Changing a small helical binder against a fungal phosphatase

The target was a protein tyrosine phosphatase from the fungal family Herpotrichiellaceae, possibly a single domain of it.

Target sequence: MSGPCGGPSTTTAPLIPDKIFPNLYLSDIHTAAAVLSPNYCAPGLDRPKIKYVLSIIDNPDRQPKVPPGRESEFVLKLVKIRDLPNCDLLSILKEACTFIGTSLKNNDGGVLVHCQKGISRSAAVVIAFVMEEMNLNYDTAFRYVRSSRSKARPNAGFQQQLILWSTLCYNIHDEDGNEKPEYVAWKTENEEQIKKLGPRWTG

Starting binder, 77 residues: SEELFRAIRRLVDEGLSDEEFKRKMREFMEEIDKVKDKEIRKELLHELLKAYFDYVDENGIEPDQELIAEIVRRYAR

In silico complex, binder last:
């Protein structure tokens, strides 16, 4: 492992987030940290210019930091959720997707969505966004996202919730602002499972 | 446009090569561009994207990102 091929990763490719949708990117936390580092977008480098960073993680201490003095160049948002099947993804999707949508409309820099591994939580949020934006069901949106990031795979509970997201026509509320019956039914069953098995059950 | 939905759904079953499939996809995109109802256009684009993913999955090939980008750009119209 030493010599020309030795040391920590001798094939140090640049950390470039996967482009999912125009100006929308998906990655793990290490790529998100790299994107925020000094000179990531230096002249002559073919790298996306990211301005908006949405972190989907459970521990705020892990949120990537902007370098000192560059705070005005970035807009960071944290949405807290654990990567567990019984966590209520549906309840945070509107907030997360609204951040993505409004950031894209500013048209002044890319939007990066990440979690720890860029596999489940952040993938679920990006899938939910493209489902609404492109009027897609879960299956098509999942395959669309995976075409750019093959490791994207929401956990089983998030997959079930994203299937419901499509059934709910991309909104848990009706026109009167009430929670739709299908979401209430899911939420009730989920709460019942938590009571029987505890908050960290996996099935 | 029901005829167009049926034609798109049949596409994966025609036994086309990768290049032939992509050519047909682009022909359908041109036909979809002629559809005036925005919601029907979105449904047709969804069917087209689904057909492409069915095709690449069945044939074990990597999706062509430029072709997908062509479809995605049409959602903004």
């Amino acid at each position: 492992m030493s010599g020309p091929c030795g040391g920590p990763s001798t094939t140090t490719a640049p950390l470039i987030p996967d482009k999912i949708f125009p100006n929308l990117y998906l990655s793990d936390i290490h790529t998100a940290a790299a994107v925020l580092s000094p000179n990531y977008c230096a002249p002559g480098l073919d790298r996306p210019k990211i301005k908006y960073v949405l972190s989907i993680i459970d521990n705020p201490d892990r949120q990537p930091k902007v370098p000192p003095g560059r705070e005005s160049e970035f807009v960071l948002k944290l949405v807290k959720i654990r990567d567990l099947p019984n966590c209520d993804l549906l309840s945070i999707l509107k907030e997360a997707c609204t951040f993505i949508g409004t950031s894209l409309k500013n048209n002044d820099g890319g939007v990066l969505v990440h979690c720890q591994k860029g596999i489940s939580r952040s993938a679920a949020v990006v899938i939910a966004f493209v489902m609404e934006e492109m009027n897609l069901n879960y299956d098509t949106a999942f395959r669309y996202v995976r075409s750019s990031r093959s490791k994207a795979r929401p956990n089983a509970g998030f997959q079930q919730q994203l299937i419901l997201w499509s059934t709910l026509c991309y909104n848990i509320h009706d026109e009167d602002g009430n929670e739709k019956p299908e979401y209430v039914a899911w939420k009730t069953e989920n709460e019942e499972q938590i009571k029987k098995l505890g908050p960290r059950w996996t099935g | 446009s029901e005829e167009l939905f049926r034609a798109i759904r049949r596409l994966v079953d025609e036994g086309l090569s990768d290049e032939e499939f992509k050519r047909k996809m682009r022909e359908f995109m041109e036909e979809i561009d002629k559809v005036k109802d925005k919601e029907i256009r979105k449904e047709l684009l969804h069917e087209l994207l689904k057909a492409y993913f069915d095709y690449v999955d069945e044939n074990g090939i990597e999706p062509d990102q430029e072709l997908i980008a062509e479809i995605v750009r049409r959602y903004a119209r």

The site lay mainly on a helical stretch of the target from Glu133 to Ser148, with Phe21 and Pro22 alongside, and faced the binder's third and fourth helices. All structures and binding outcomes here were computed, not measured. Each candidate was made from and compared with the parent sequence, the best design so far, which stayed in place unless stated otherwise. Changed residues belong to the binder, and the residues they touch belong to the target.

1. The first candidate changed Lys50 to Gln, Phe53 to Thr, Asp54 to Phe and Asp57 to Ser. Lys50 had grazed Thr140, Phe53 had rested against Arg143, Tyr144 and Ser147, and the aspartates had formed salt bridges with Arg143. In simulations of the complex, this variant was predicted to bind far less favorably than the parent. No reliable pose emerged, plausibly because Arg143 lost its acidic partners along with the neighboring ring.

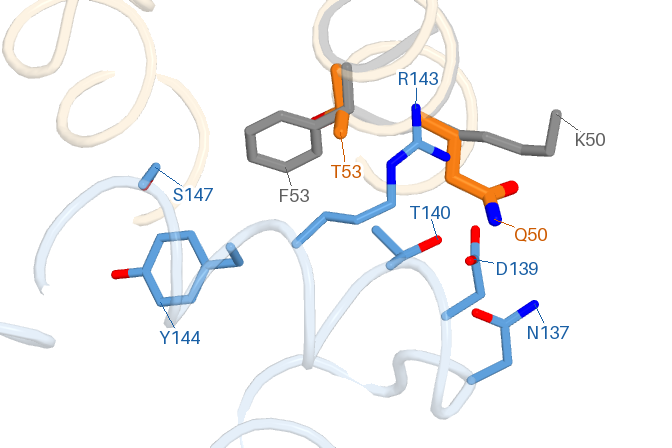
Phe53 to Thr and Lys50 to Gln, overlaid on the parent pose near target Thr140, Arg143 and Tyr144, with old side chains gray, new ones orange and target residues blue. Throughout, dashed lines are the polar contacts of just the one model drawn; the text follows the consensus of the predictions, so the two can differ.

2. Lys50, Phe53 and Asp54, in the patch facing Thr140 and Arg143, each went to Ile, and Gln65 went to Pro. Gln65 had hydrogen-bonded to the backbone of Ser147. Predicted binding suffered badly, and the binder's placement was uncertain. Isoleucine cannot pair with a charge and proline cannot donate a hydrogen bond, so either loss may have contributed.

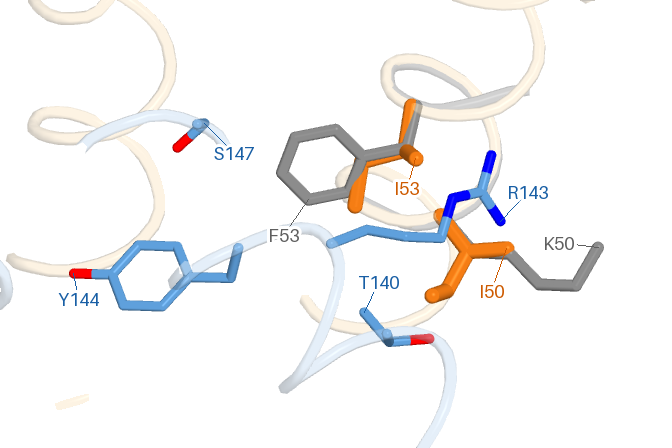
Phe53 to Ile and Lys50 to Ile, overlaid on the parent pose beside target Thr140, Arg143 and Tyr144.

3. Next came Leu49 to Tyr, Phe53 to Tyr, Asp57 to Gln and Gln65 to Asn. Leu49 had lain against Leu136 and Thr140, while the others had met Arg143, Tyr144 and Ser147. Afterward, the predicted affinity was much lower, with no dependable pose. The tyrosines may have crowded the interface while the amides offered less charge or reach.

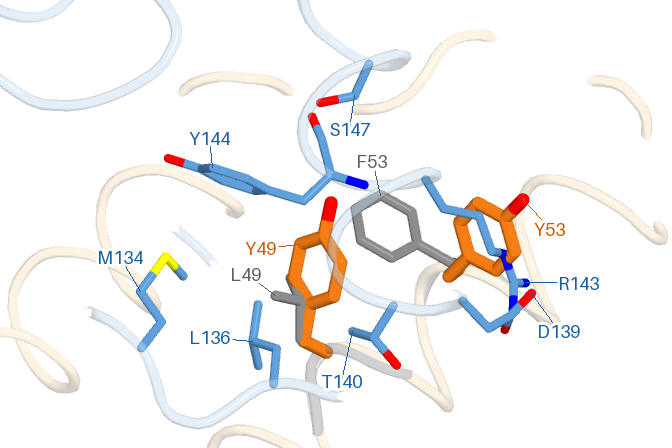
Phe53 to Tyr and Leu49 to Tyr, overlaid on the parent pose near target Leu136, Thr140 and Tyr144.

4. This candidate changed only Glu39 to Asn, at a third-helix position that had brushed Asn135. Given this change, the model expected improved binding, and the candidate became the parent sequence. Asn39 made no lasting contact, so the contacts did not explain the gain.

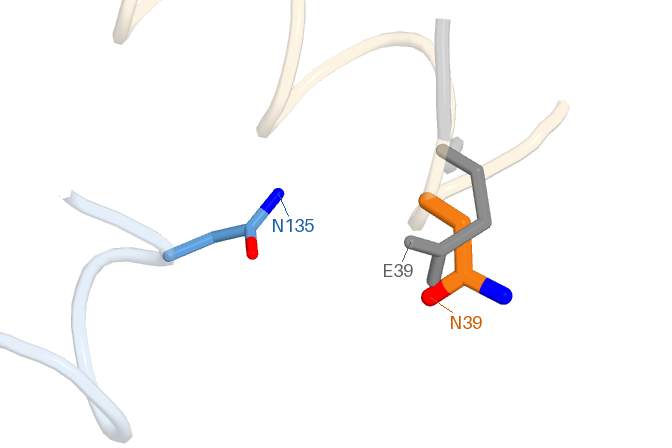
Glu39 to Asn beside target Asn135.

5. The changes were His46 to Arg, Lys50 to Asp, Asp54 to Leu and Asp57 to Ala. His46 had nestled against Leu136 and Asn137, hydrogen-bonding to Thr140 and the Asn135 backbone; Lys50 had skimmed Thr140 and Arg143, and the aspartates had paired with Arg143. Modelled binding was sharply down, without a trustworthy pose. A new acid at position 50 apparently could not offset the other changes.

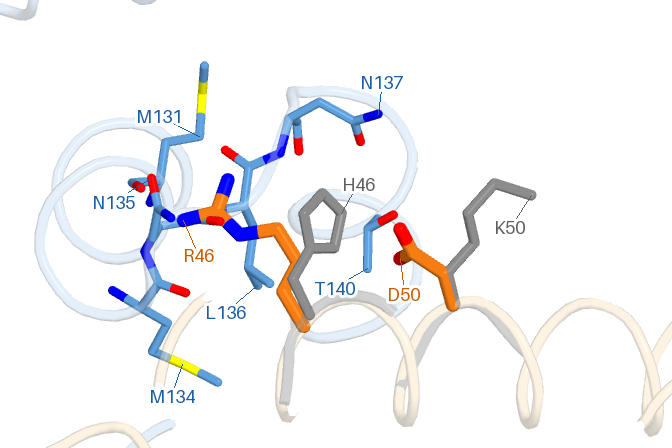
His46 to Arg and Lys50 to Asp, overlaid on the parent pose near target Asn135, Leu136, Asn137 and Thr140.

6. The binder's last residue, which had no regular target contact, was changed from Arg77 to Gln. The variant was predicted to bind less favorably than the parent. Gln77 also stayed clear of the target, leaving the decline unexplained by contacts.

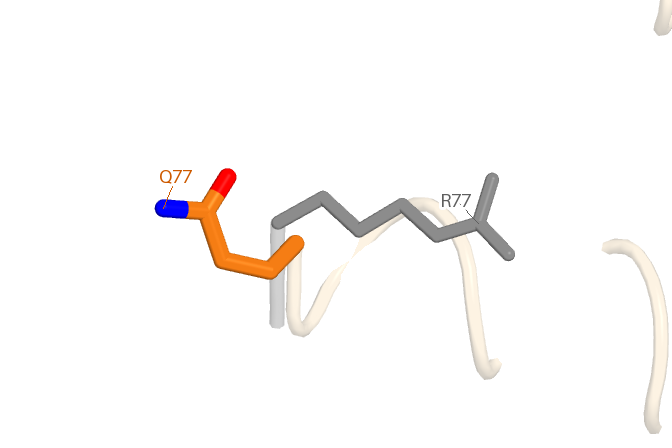
Arg77 to Gln, with no target residue near enough to draw.

7. This candidate combined Glu43 to Thr, His46 to Phe, Leu49 to Thr and Gln65 to Tyr. Glu43 had grazed Asn135, His46 and Leu49 had covered Leu136 and Thr140, and Gln65 had held Ser147. Computed binding suffered severely, and no pose was convincing. Phenylalanine lacks histidine's hydrogen-bonding nitrogens and threonine covers less than leucine, which may have loosened this patch.

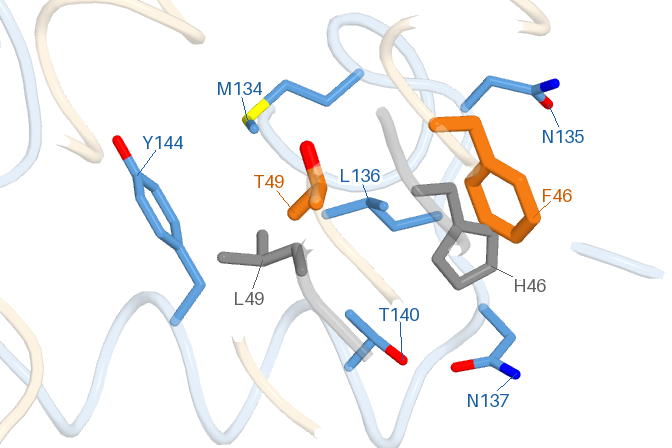
His46 to Phe and Leu49 to Thr near target Leu136, Asn137 and Thr140.

8. Here the changes were Lys42 to Leu, Leu49 to Gln, Asp54 to Asn and Gln65 to Ser. Lys42 had lightly met Glu133, Met134 and Asn135; Leu49 had touched Leu136, Thr140 and Tyr144; Asp54 had paired with Arg143, and Gln65 with Ser147. The expected affinity was far lower, and the pose was unresolved. Lost nonpolar packing, charge and reach were all possible causes.

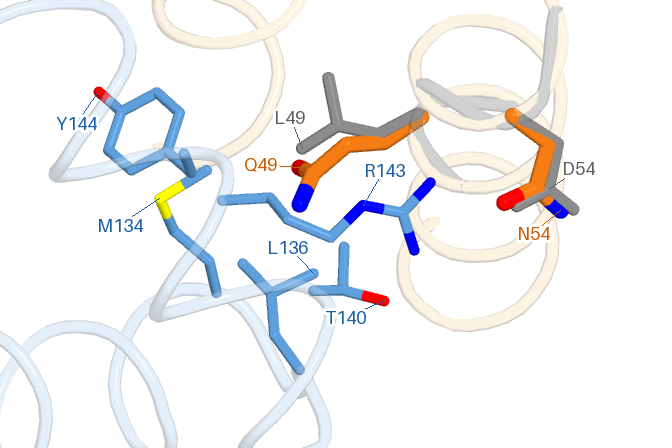
Leu49 to Gln and Asp54 to Asn, overlaid on the parent pose near target Leu136, Thr140 and Arg143.

9. The next set was Asp57 to Glu, Pro63 to Asn, Leu67 to Phe and Tyr75 to Phe. Asp57 had paired with Arg143, loop residue Pro63 had brushed Ser147, and Leu67 had made no steady contact. Tyr75 had lain on Met134 and hydrogen-bonded to its backbone. The model expected improved binding, and this became the parent sequence.

Glu57 kept the salt bridge, Asn63 settled against Ser147, and Phe67 stayed off the target. Phe75 gave up the hydrogen bond but touched Leu136 as well as Met134. Elsewhere on the binder, Gln65 gained a hydrogen bond to Ser148, and Val72 traded Pro22 for Met134. Better nonpolar packing with the charge preserved may have helped, though no change was tested alone.

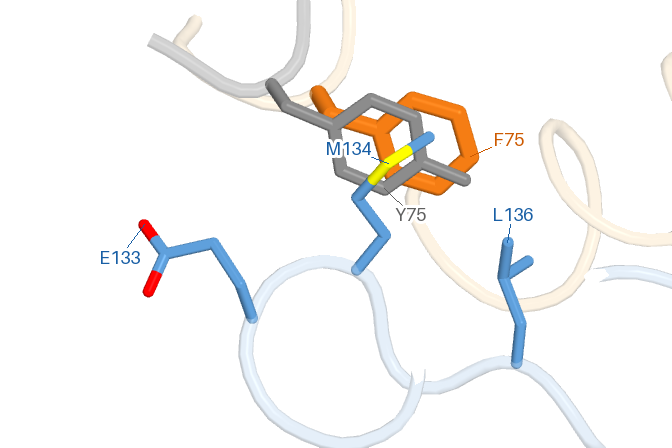
Tyr75 to Phe beside target Glu133, Met134 and Leu136.

10. On the first helix, clear of the target, one candidate changed Glu14 to Ala. Predicted binding was about level with the parent, which was kept. Ala14 made no steady contact either, consistent with a position outside the interface.

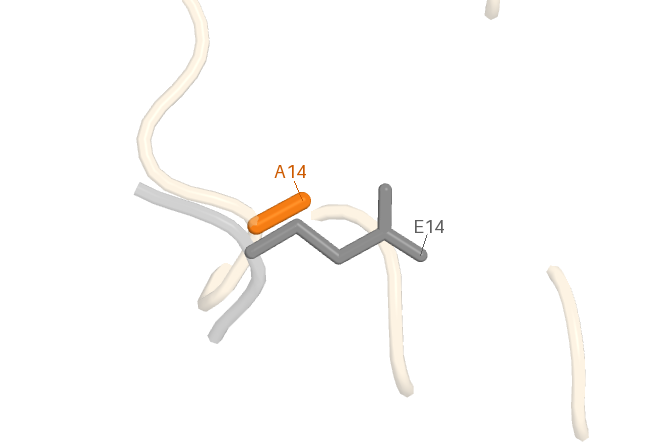
Glu14 to Ala, with no target residue in range.

11. This candidate carried Leu49 to Lys, Phe53 to Trp, Asp54 to Tyr and Gln65 to Arg. The old residues had gripped Thr140, Arg143, Tyr144, Ser147 and Ser148. In simulations, the variant was predicted to bind much less favorably. It took a different pose, with Lys49 hydrogen-bonded to Ser147 and Ser148, Trp53 on Lys19, Phe21 and Pro22, Tyr54 on target Leu45, and Arg65 paired with Glu133. These new contacts apparently did not make up for those lost.

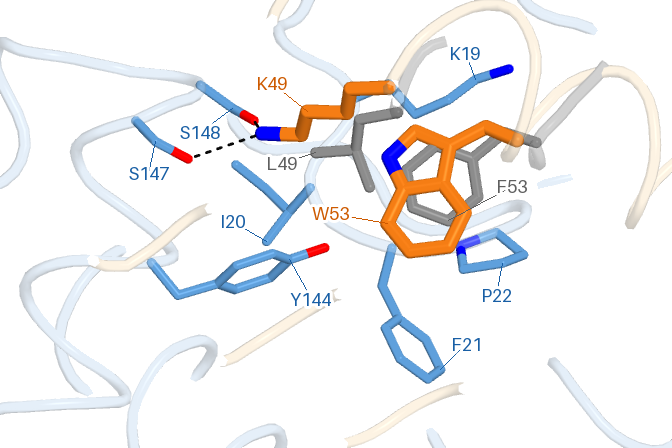
Phe53 to Trp and Leu49 to Lys, with the old binder overlaid on the new pose near target Phe21, Pro22, Ser147 and Ser148.

12. The changes were Phe53 to Met, Glu57 to Lys, Ile68 to Asn and Phe75 to Arg. Phe53 had spanned Thr140, Arg143 and Tyr144, Glu57 had paired with Arg143, Ile68 had touched Tyr144, and Phe75 had covered Met134 and Leu136. Predicted binding was essentially unaffected, and the parent stayed.

The pose, however, differed. Met53 met Met134 and Asn135, Asn68 met Leu136, and Lys57 had no steady partner. Arg75 lay on Tyr144 and hydrogen-bonded to Ser147, Ser148 and the Ile20 backbone. The tie probably reflected an alternative fit more than tolerance within the original one.

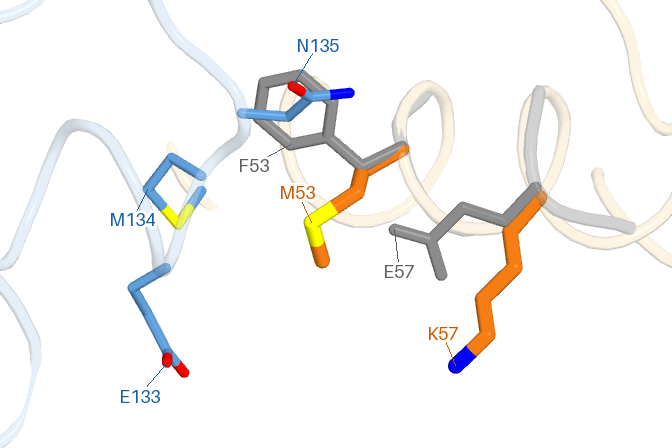
Phe53 to Met and Glu57 to Lys, with the old binder overlaid on the new pose near target Glu133, Met134 and Asn135.

13. Next were His46 to Trp, Phe53 to Asp, Val72 to Trp and Phe75 to Tyr. His46 and Phe53 had flanked Thr140, Val72 had touched Phe21, Met134 and Tyr144, and Phe75 had rested on Met134 and Leu136. The computed affinity was far lower, with no credible pose. The tryptophans may have been too bulky, and aspartate could hardly replace a ring's packing.

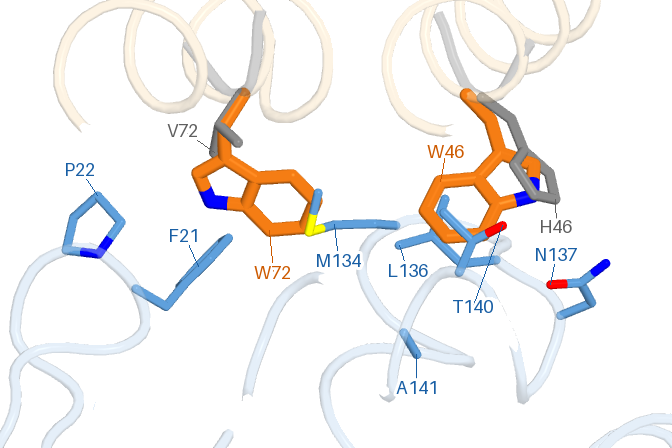
His46 to Trp and Val72 to Trp, overlaid on the parent pose near target Phe21, Met134, Leu136 and Thr140.

14. A charge reversal, Arg10 to Asp, fell on a first-helix position without steady target contact. The model expected roughly unaltered binding, and the change was not kept. Asp10 likewise found no partner, suggesting that charge mattered little there.

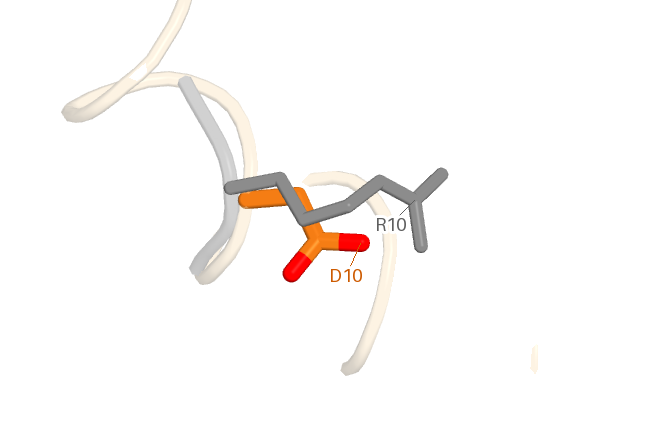
Arg10 to Asp, with no target residue close enough to show.

15. This set comprised His46 to Tyr, Leu49 to Trp, Phe53 to Leu and Phe75 to Leu. His46, Leu49 and Phe53 had all met Thr140, and Phe75 had covered Met134 and Leu136. Modelled binding was steeply down, and the binder found no assured placement. Enlarging some side chains while shrinking others probably spoiled the fit, hydrophobic though the replacements largely were.

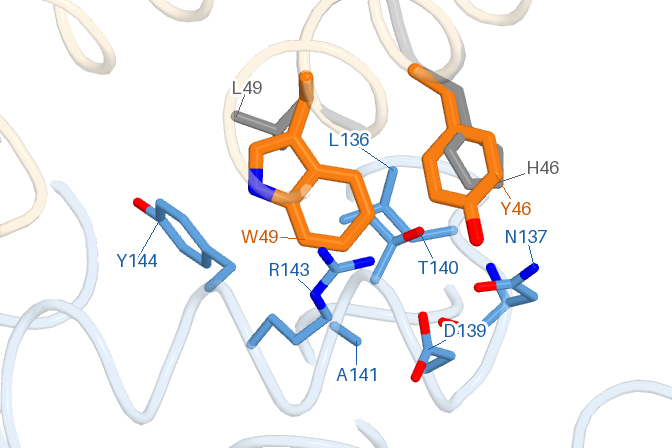
His46 to Tyr and Leu49 to Trp, overlaid on the parent pose near target Leu136, Asn137 and Thr140.

16. The changes were Ser1 to Leu, Asp18 to Val, Glu43 to Asn and Ala76 to Leu, all at positions then lacking steady target contact. The variant was predicted to bind more favorably, and it became the parent sequence. Leu76 reached Phe21 and Pro22, Asn43 grazed Asn135, and Leu1 and Val18 stayed off the target. Leucine's cover of that nonpolar patch was a plausible reason, although it was not isolated.

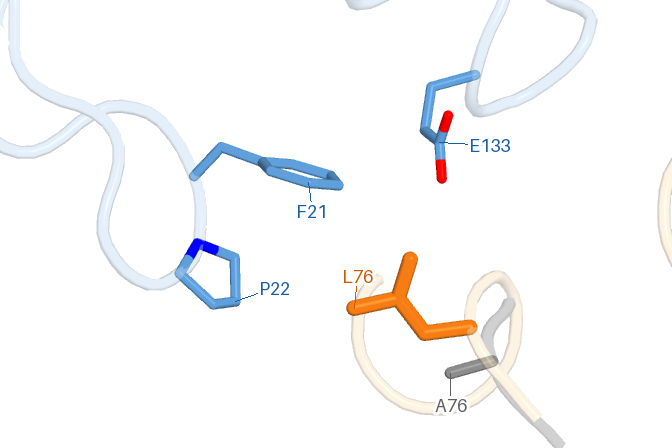
Ala76 to Leu beside target Phe21, Pro22 and Glu133.

17. This candidate changed Leu11 to Ala, Glu58 to Ala, Asn63 to Asp and Glu66 to Ala. Only Asn63 had steadily touched the target, at Ser147. Predicted binding suffered greatly. Asp63 merely brushed Ser147 and the alanines made no lasting contact, while unchanged Asp54 lost its salt bridge to Arg143 and Gln65 its hydrogen bond to Ser148. The changes may have shifted how the helices sat.

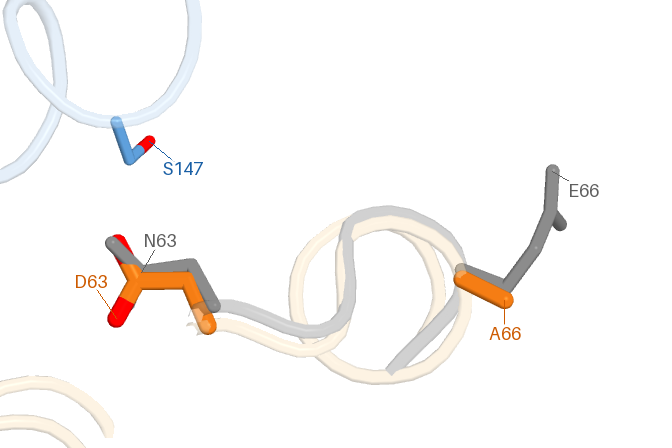
Asn63 to Asp and Glu66 to Ala near target Ser147.

The best design was candidate 16, which also carried the changes from candidates 4 and 9. It was predicted to bind far better than the starting binder, with a confidently modelled interface.

Final sequence: LEELFRAIRRLVDEGLSVEEFKRKMREFMEEIDKVKDKNIRKNLLHELLKAYFDYVEENGIENDQEFIAEIVRRFLR

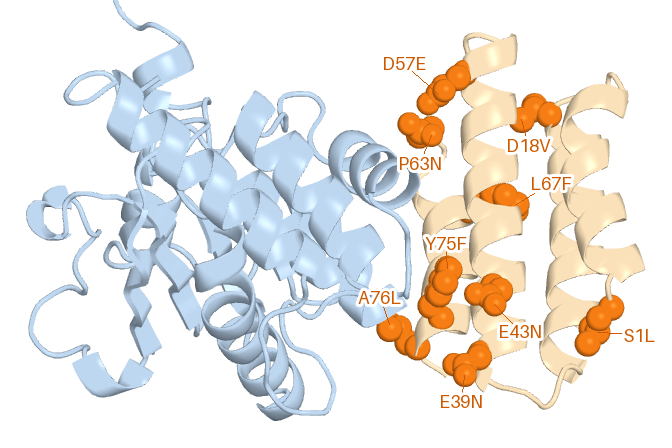
The final complex, with the target pale blue, the binder pale orange and side chains that differ from the start as orange spheres.

For this target, the predictions favor acidic side chains at binder positions 54 and 57 facing target Arg143, next to a phenylalanine at 53 that lies across Thr140, Arg143 and Tyr144. They favor binder His46, which both packs and hydrogen-bonds at Thr140, with Leu49 beside it. Neutral amides, binder Asn63 and Gln65, suit target Ser147 and Ser148. On the fourth helix, nonpolar Ile68, Val72, Phe75 and Leu76 cover the target's Tyr144, Phe21, Pro22, Met134 and Leu136.

The predictions argue against leaving target Arg143 without its acidic partners, forcing larger rings into binder positions 46, 49 or 72, or replacing several central contacts at once. These preferences rest mostly on combined changes, so they describe patches more firmly than single residues. Positions off the interface also deserve care, since losing binder Arg77 lowered predicted binding.